Scientist: How does a nanobody grip a surface that mixes exposed strand backbone, greasy side chains and charged groups? That is the problem posed by this PemK/MazF family toxin from Mycobacterium avium complex.

The target is: MNRAMQSNVYRVDFGRGPTPWVVLSNDSRNRNLDTVLAARITTTTTNARPPTVVPLNAADPVSGYVLVDDIVQLYHDELTEPFGSLSLPTMREISAALRIALP

The starting nanobody is: QVQLVESGGGLVQAGGSLTLSCVASGRISNINAMGWFRQAPGKEREFVAAIGWSSGSTNYADSVKGRFTISRDDAKNTVYLQMNSLKPEETAVYYCAATLNLLSPIDPYYYQYWGQGTQVTVSS

Backbone model:
């Protein structure tokens, strides 16, 4: 069984084409439970960017934005198309955004 | 994957009632909420009602409070929308939707799974 790890990016298809998602949950949870928590990565944004939207940078494997408040629970076997991992600076910004989204 | 199939749409006179059904199948165990949205011609898809999958907590758009009731049959994995005192402006395609989002949103952008829609027409 594939085990998704924190910071890993996957393409996930809910029936309307694959979209990228990043695993947010810590690796203790990821190893011990059937599911992970993940957030959407999108190329769409507005001029007024809320604090829960984290921009990606050149060190990240994809371009766009992480929508930290778009958190879903996914089974490990739904995360079959790996697409790299987000950089440590990006993951630190995501952690800060999570404190805002999940007070 | 999750499949959603709506039924129960049709033509009804103003002031009448109609019950919509939505059957969920597939990998439904990680669904957080199911709900109903509607879209009239030329308008944006709007939230109608939602029910928490495990909690059973309900949420309604202000425009339908007191007239519409969302409920669920756990044994059949089916969500119902009882619509009473229907108004002509409620003519729309009604969509069943399911979200995996943990924050139980009302914005259609955060719903991952959608049915094909069922037409409701309220004549005056």
């Amino acid at each position: 069984m594939n085990r998704a790890m924190q910071s890993n990016v996957y393409r996930v298809d809910f029936g309307r084409g694959p979209t990228p998602w990043v695993v947010l949950s810590n690796d203790s949870r990821n190893r011990n439970l059937d599911t992970v928590l993940a957030a959407r990565i999108t190329t769409t944004t507005t001029n007024a960017r809320p604090p829960t939207v984290v921009p990606l940078n050149a060190a990240d494997p994809v371009s766009g934005y992480v929508l930290v408040d778009d958190i879903v629970q996914l089974y490990h076997d739904e995360l079959t198309e790996p697409f790299g991992s987000l950089s440590l600076p990006t993951m630190r910004e995501i952690s800060a955004a999570l404190r805002i989204a999940l007070p | 994957q999750v499949q959603l199939v709506e039924s129960g749409g049709g033509l009804v006179q103003a002031g009448g009632s109609l019950t919509l059904s939505c059957v969920a199948s597939g990998r439904i165990s990680n669904i957080n909420a199911m709900g109903w949205f509607r879209q009239a011609p030329g308008k944006e898809r709007e939230f109608v009602a939602a029910i928490g999958w495990s909690s059973g907590s309900t949420n309604y758009a202000d425009s339908v409070k007191g007239r519409f009731t969302i409920s669920r049959d756990d044994a059949k994995n089916t969500v119902y929308l009882q619509m009473n005192s229907l108004k002509p402006e409620e003519t729309a395609v009604y969509y069943c939707a399911a979200t995996l989002n943990l924050l139980s949103p009302i914005d259609p952008y955060y719903y991952q799974y959608w049915g094909q829609g069922t037409q409701v027409t309220v004549s005056s």

Colleague: Every structure and outcome here is a prediction, with no measurement behind it. Numbering runs sequentially along each chain, not by an antibody scheme. At the start, the binder's CDR3 lies along the target's D69 to V72, and CDR1 reaches the target's Q73, Y75 and D77.

Scientist: Start with W53L in CDR2, where the tryptophan has no lasting hold on the target. Can it out-bind the starting design?

Colleague: No, it is predicted to tie. Leucine makes no contact either, so the ring seems dispensable. The starting design remains the running best.

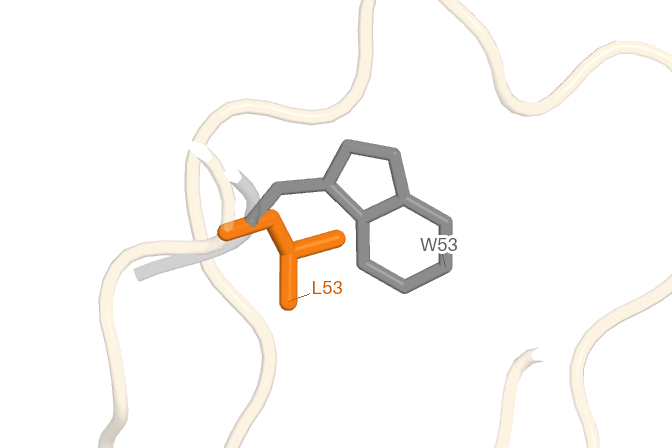
W53L, with no target residue near enough to draw; close-ups show old side chains in gray, new ones in orange and target residues in blue. Dashes in these pictures mark polar contacts in a single prediction; only those that persist from model to model count as bonds in the text.

Scientist: Y110W changes a CDR3 tyrosine resting against the target's D70. Which way does binding move?

Colleague: Downward, by prediction. The variant has no reliable pose, so the idea that the larger ring fits poorly is only a guess.

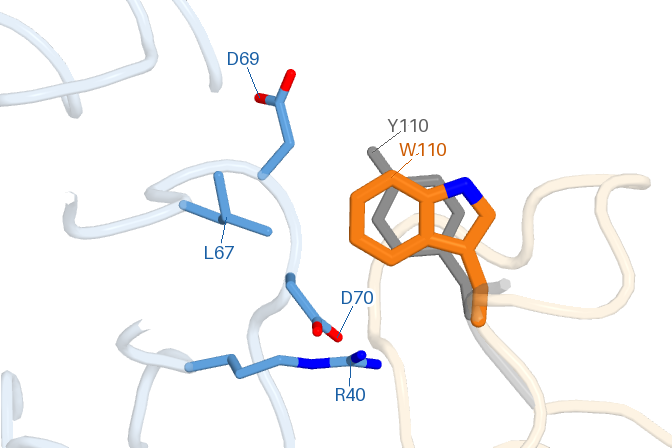
Y110W with target R40, L67, D69 and D70.

Scientist: How does G56D+P105I+Y111F change affinity? The first is in CDR2, the others in CDR3, and none of the old residues holds the target.

Colleague: It probably raises predicted affinity, and becomes the running best. I105 now leans on the target's D69, while D56 and F111 stay uninvolved. The binder's Y110 also meets and hydrogen-bonds to D69, and its N30 gains a bond to Q73. Replacing proline may let the loop settle, but no mutation is isolated here.

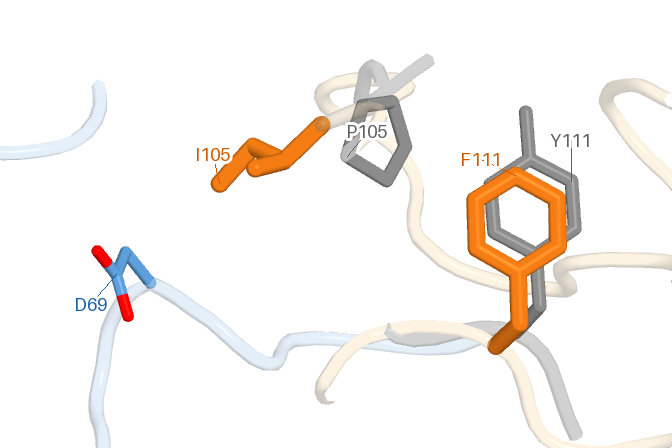
P105I and Y111F with target D69.

Scientist: Next is S104G, at a CDR3 serine with no stable contact. Can it out-bind the running best?

Colleague: Yes, the prediction says it can, and it is carried forward. Glycine touches nothing itself, but the neighboring L103 now nestles against the target's I71. Extra backbone freedom may allow that fit.

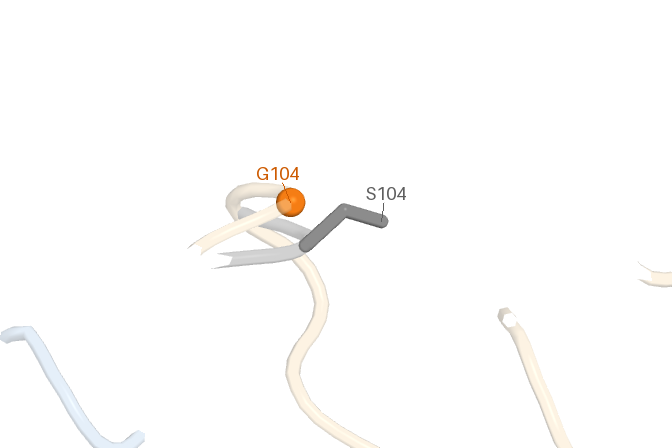
S104G, with no target residue within drawing range.

Scientist: G52K+I106L changes a CDR2 and a CDR3 residue, neither engaging the target. In which direction does binding go?

Colleague: Upward: modelled binding improves, and both join the running best. Neither new residue engages the target, and the binder's N30 slips off Y75, so the contacts don't explain the gain.

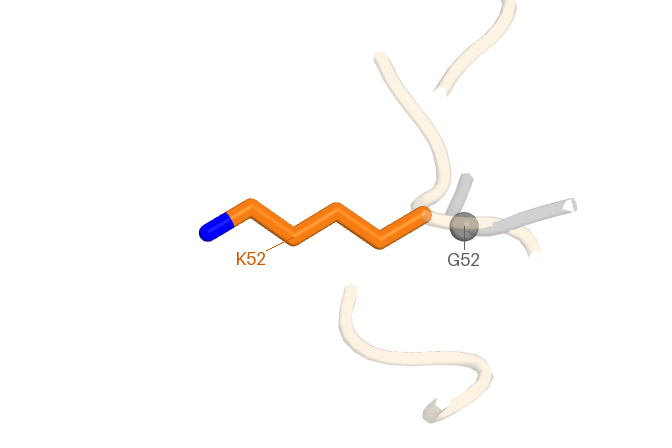
G52K, with no target residue close enough to show.

Scientist: Now R27Y+N30I+I105Y. In CDR1, R27 lies against the target's Y75 and forms a salt bridge with D77, while N30 hydrogen-bonds to Q73. I105 touches D69. What happens to affinity?

Colleague: Predicted affinity probably falls. Y27 meets Y75, D77 and E78, hydrogen-bonding to D77. I30 rests on Q73 and Y75, and Y105 bonds to D69. But the salt bridge and N30's bonds are gone, and elsewhere contacts reshuffle, including loss of Y110's bond to D69. The new contacts may not repay those losses, though the blame can't be divided.

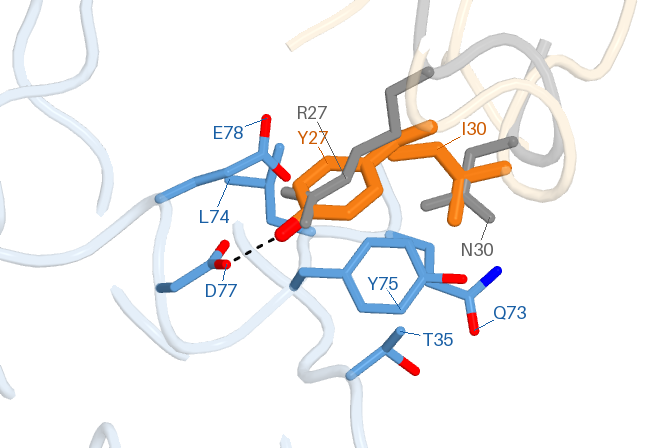
N30I and R27Y with target T35, Q73, L74, Y75, D77 and E78.

Scientist: Consider P108E+Y109T in CDR3. P108 makes no contact. Y109 lies against the target's R40 and L67, hydrogen-bonds to T42, and bonds to R40 through its backbone. Can this beat the running best?

Colleague: Yes, it is predicted to, and it becomes the running best. T109 keeps only the backbone bond, and E108 has no steady partner. The ring's contacts appear expendable, but neither the source of the gain nor its mechanism is clear.

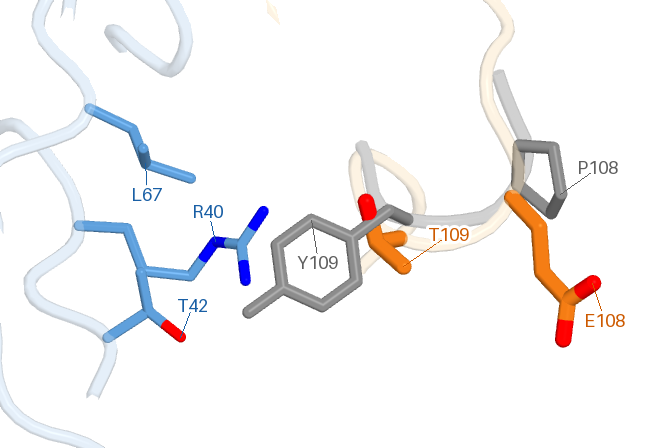
Y109T and P108E with target R40, T42 and L67.

Scientist: The binder's L102, in CDR3, pairs backbone to backbone with the target's I71 and sits against I71 and V72. Which way does L102R send binding?

Colleague: Downward, as computed. Arginine keeps those contacts, but the binder's L103 loses I71. This nonpolar patch probably suits leucine better than a long, charged side chain.

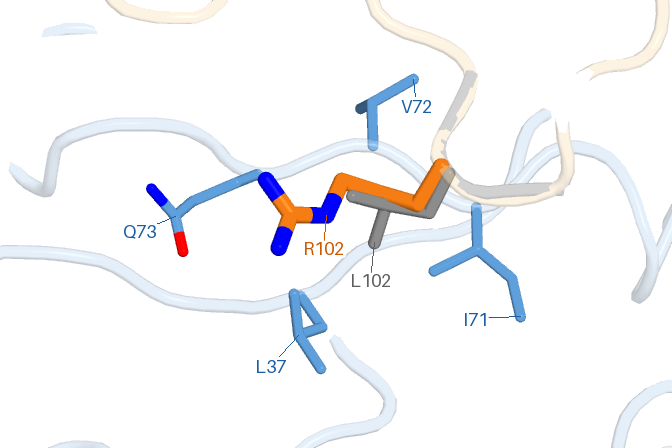
L102R with target L37, I71, V72 and Q73.

Scientist: Next door, N101 hydrogen-bonds to the target's D70 and the backbone of D69. How does N101D change affinity?

Colleague: It is expected to lower it sharply. Aspartate bonds to I71's backbone and T109 gains a bond to R40, but both original bonds vanish and L103 leaves I71. Asparagine's amide can donate hydrogen bonds, whereas a carboxylate cannot, and its negative charge now sits beside D70's. That likely explains the drop.

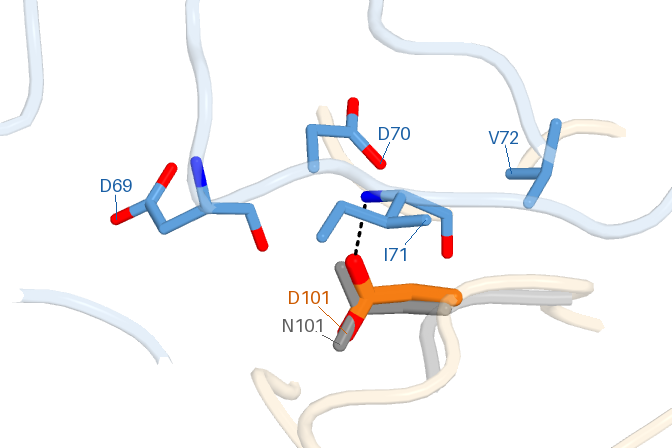
N101D with target D69, D70, I71 and V72.

Scientist: Can N30S+L100G+L102R out-bind the running best? N30 bonds to the target's Q73, L100 in CDR3 covers V72, and L102 holds I71 and V72.

Colleague: No, it falls short in the prediction. S30 only grazes Y75, and G100 only brushes I71 to Q73. R102 keeps the old contacts and adds a bond to Q73, but L103 again loses I71. Since L102R is unfavorable alone, the other mutations can't be judged.

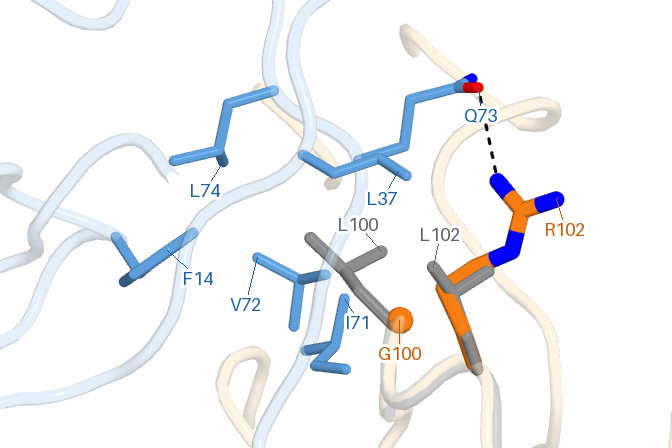
L102R and L100G with target F14, L37, I71, V72, Q73 and L74.

Scientist: Take L103F+I105P. L103 touches D69, I71 and the target's own L102, while I105 touches D69. Where does binding go?

Colleague: Steeply downward, by prediction. F103 keeps the nonpolar partners but loses D69, as does P105. The binder's N101 loses its bond to D69's backbone, and N30 loses some of its hold on Q73. A bulkier ring and a restored proline may together unseat the loop.

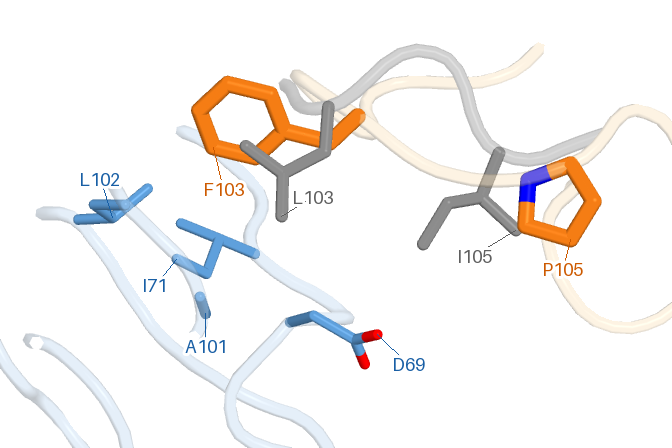
L103F and I105P with target D69, I71, A101 and L102.

Scientist: T109 holds the target's R40 through its backbone alone. What does T109G do to affinity?

Colleague: It probably leaves predicted affinity unchanged. Glycine makes the same bond, which needs no side chain. The running best keeps threonine.

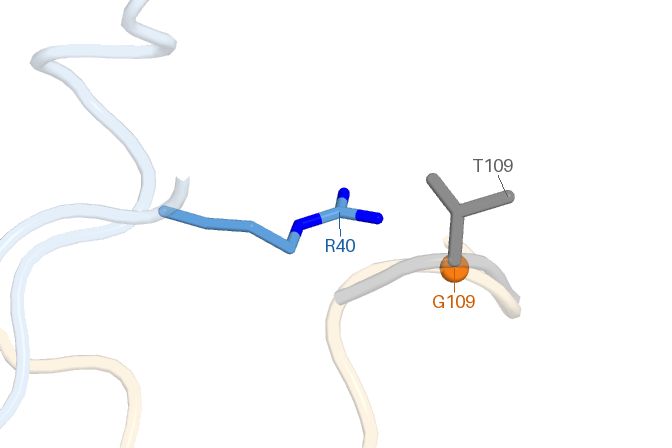
T109G with target R40.

Scientist: R27M replaces the arginine that lies on the target's Y75 and pairs with D77. Can it overtake the running best?

Colleague: No, it is predicted to bind less well. Methionine still lies on Y75 but cannot form the salt bridge. This isolated mutation suggests that the charge matters, and fits the earlier decline in the round containing R27Y.

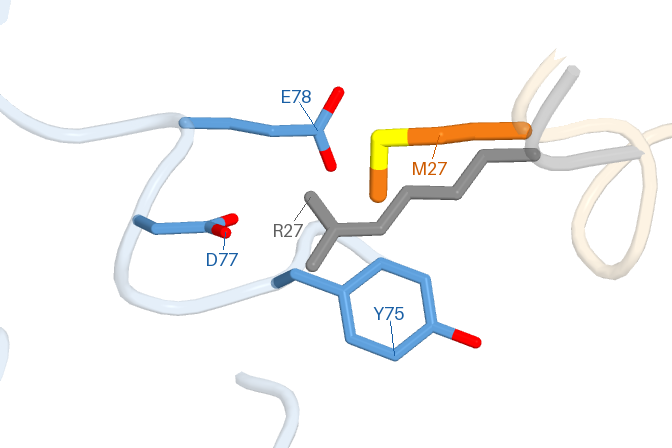
R27M with target Y75, D77 and E78.

Scientist: Now S29A+T109D. S29, in CDR1, hydrogen-bonds to the target's Y75, and T109 has its backbone bond to R40. Any shift in binding?

Colleague: No directional change is predicted, so neither is kept. A29 merely skims Y75, and D109 preserves the backbone bond without forming a salt bridge to R40. Both positions look tolerant, unless their effects cancel.

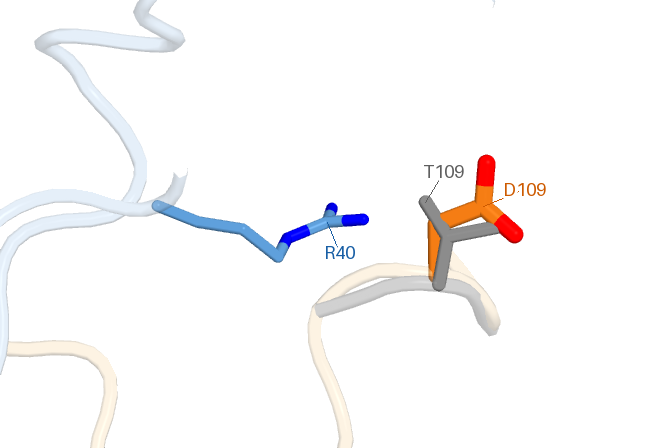
T109D with target R40.

Scientist: How does L102K+Y110F affect affinity? The binder's L102 holds I71 and V72, and Y110 lies against D69 and D70, hydrogen-bonding to D69.

Colleague: Computed affinity drops a long way. K102 keeps leucine's contacts but brings charge to the nonpolar patch. F110 still meets both aspartates but has no hydroxyl to bond with D69. Either could contribute.

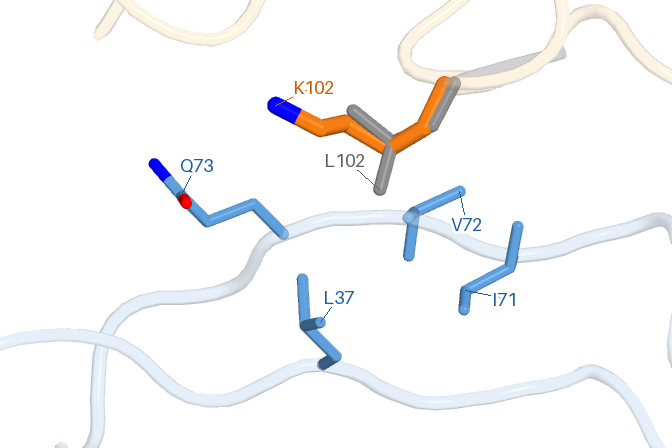
L102K with target L37, I71, V72 and Q73.

Scientist: N30 rests on the target's Q73 and bonds to both its side chain and backbone. Can N30G out-bind the running best?

Colleague: No, it ties in the prediction. Glycine gives up all those contacts, so they seem worth little overall, perhaps because water serves these polar groups equally well.

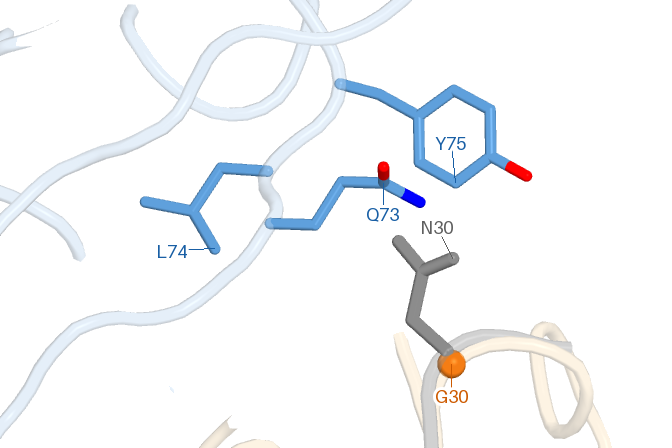
N30G with target Q73, L74 and Y75.

Scientist: N30L+S57I changes that same Q73 partner and a CDR2 serine with no target contact. Which way does binding go?

Colleague: Neither way, as modelled. L30 lies against the target's T35, Q73 and Y75, the binder's L102 gains Q73, and I57 stays uninvolved. Position 30 again looks permissive, and asparagine stays.

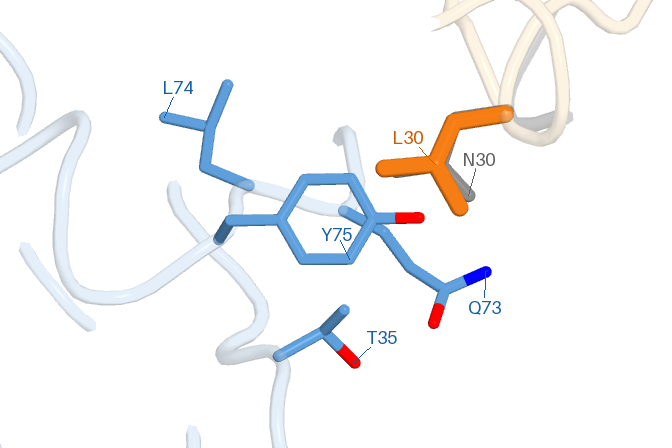
N30L with target T35, Q73, L74 and Y75.

Scientist: What about affinity with L102W+I105Y? The leucine holds the target's I71 and V72, and the isoleucine touches D69.

Colleague: It is predicted to fall greatly. No dependable pose emerges, so new contacts can't be read. The large rings may crowd the loop, but that is conjecture.

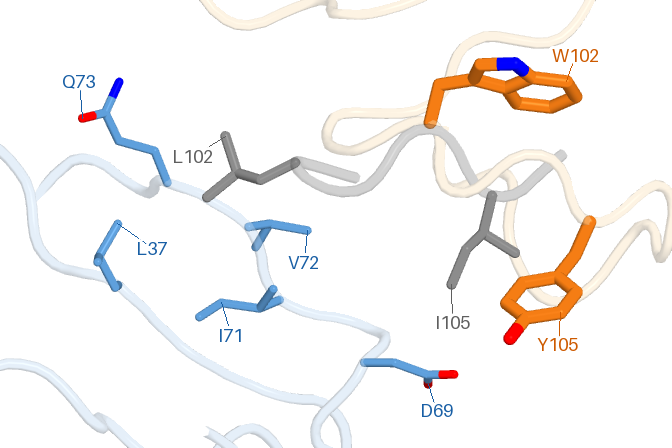
L102W and I105Y, laid onto the earlier design's pose, with target L37, D69, I71, V72 and Q73.

Scientist: Y110R replaces the tyrosine that bonds to the target's D69 and rests on D69 and D70. Can it out-bind the running best?

Colleague: No, predicted binding is weaker. Arginine forms a salt bridge with D69 and still touches D70, but comes close to the target's positive R40. Repulsion may offset the new attraction. Since tryptophan also fares worse, tyrosine's size and neutral hydroxyl may both matter.

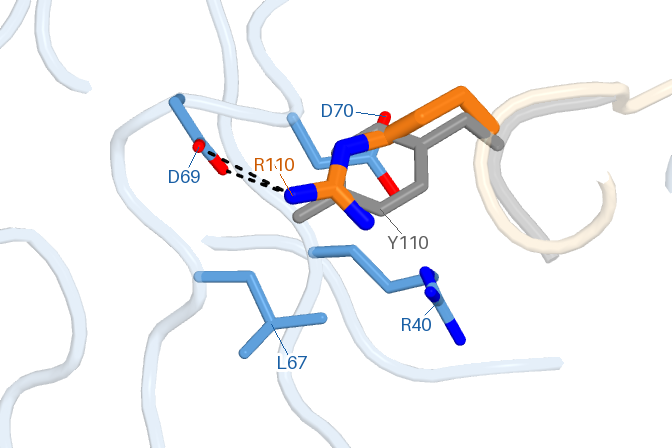
Y110R with target R40, L67, D69 and D70.

Scientist: Which design is best overall?

Colleague: The one carrying G52K+G56D+S104G+P105I+I106L+P108E+Y109T+Y111F. It is predicted to bind far better than the start, with a confidently modelled interface.

Its sequence is: QVQLVESGGGLVQAGGSLTLSCVASGRISNINAMGWFRQAPGKEREFVAAIKWSSDSTNYADSVKGRFTISRDDAKNTVYLQMNSLKPEETAVYYCAATLNLLGILDETYFQYWGQGTQVTVSS

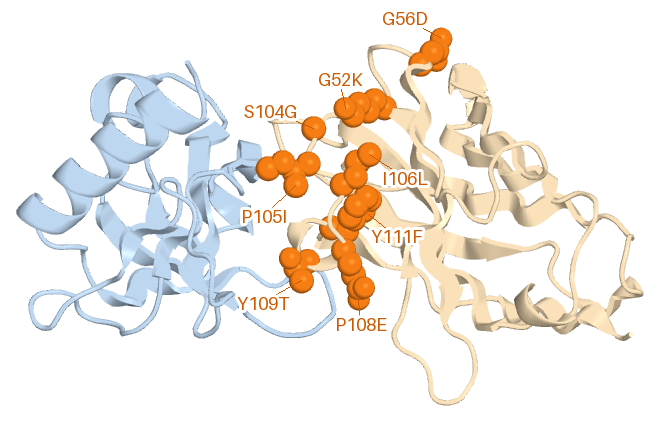
The final complex, with the target pale blue, the binder pale orange and side chains that differ from the start as orange spheres.

Scientist: So what does this target want from a binder?

Colleague: The predictions favor a CDR3 fitted closely along the target's D69 to V72. On the binder, that means a neutral hydrogen-bond donor, asparagine, at 101, leucine at 102 with its backbone paired to I71, and tyrosine at 110. Glycine at 104 helps, apparently by letting L103 reach I71. L103 and I105 are worth keeping, though their evidence comes from combined mutations. In CDR1, the predictions favor arginine at 27, paired with the target's D77.

Binder positions 30 and 53 look tolerant, as does 109, whose backbone holds the target's R40. The predictions argue against negative charge beside the target's D70, positive charge at binder positions 102 or 110, and probably oversized rings in the contacting part of CDR3.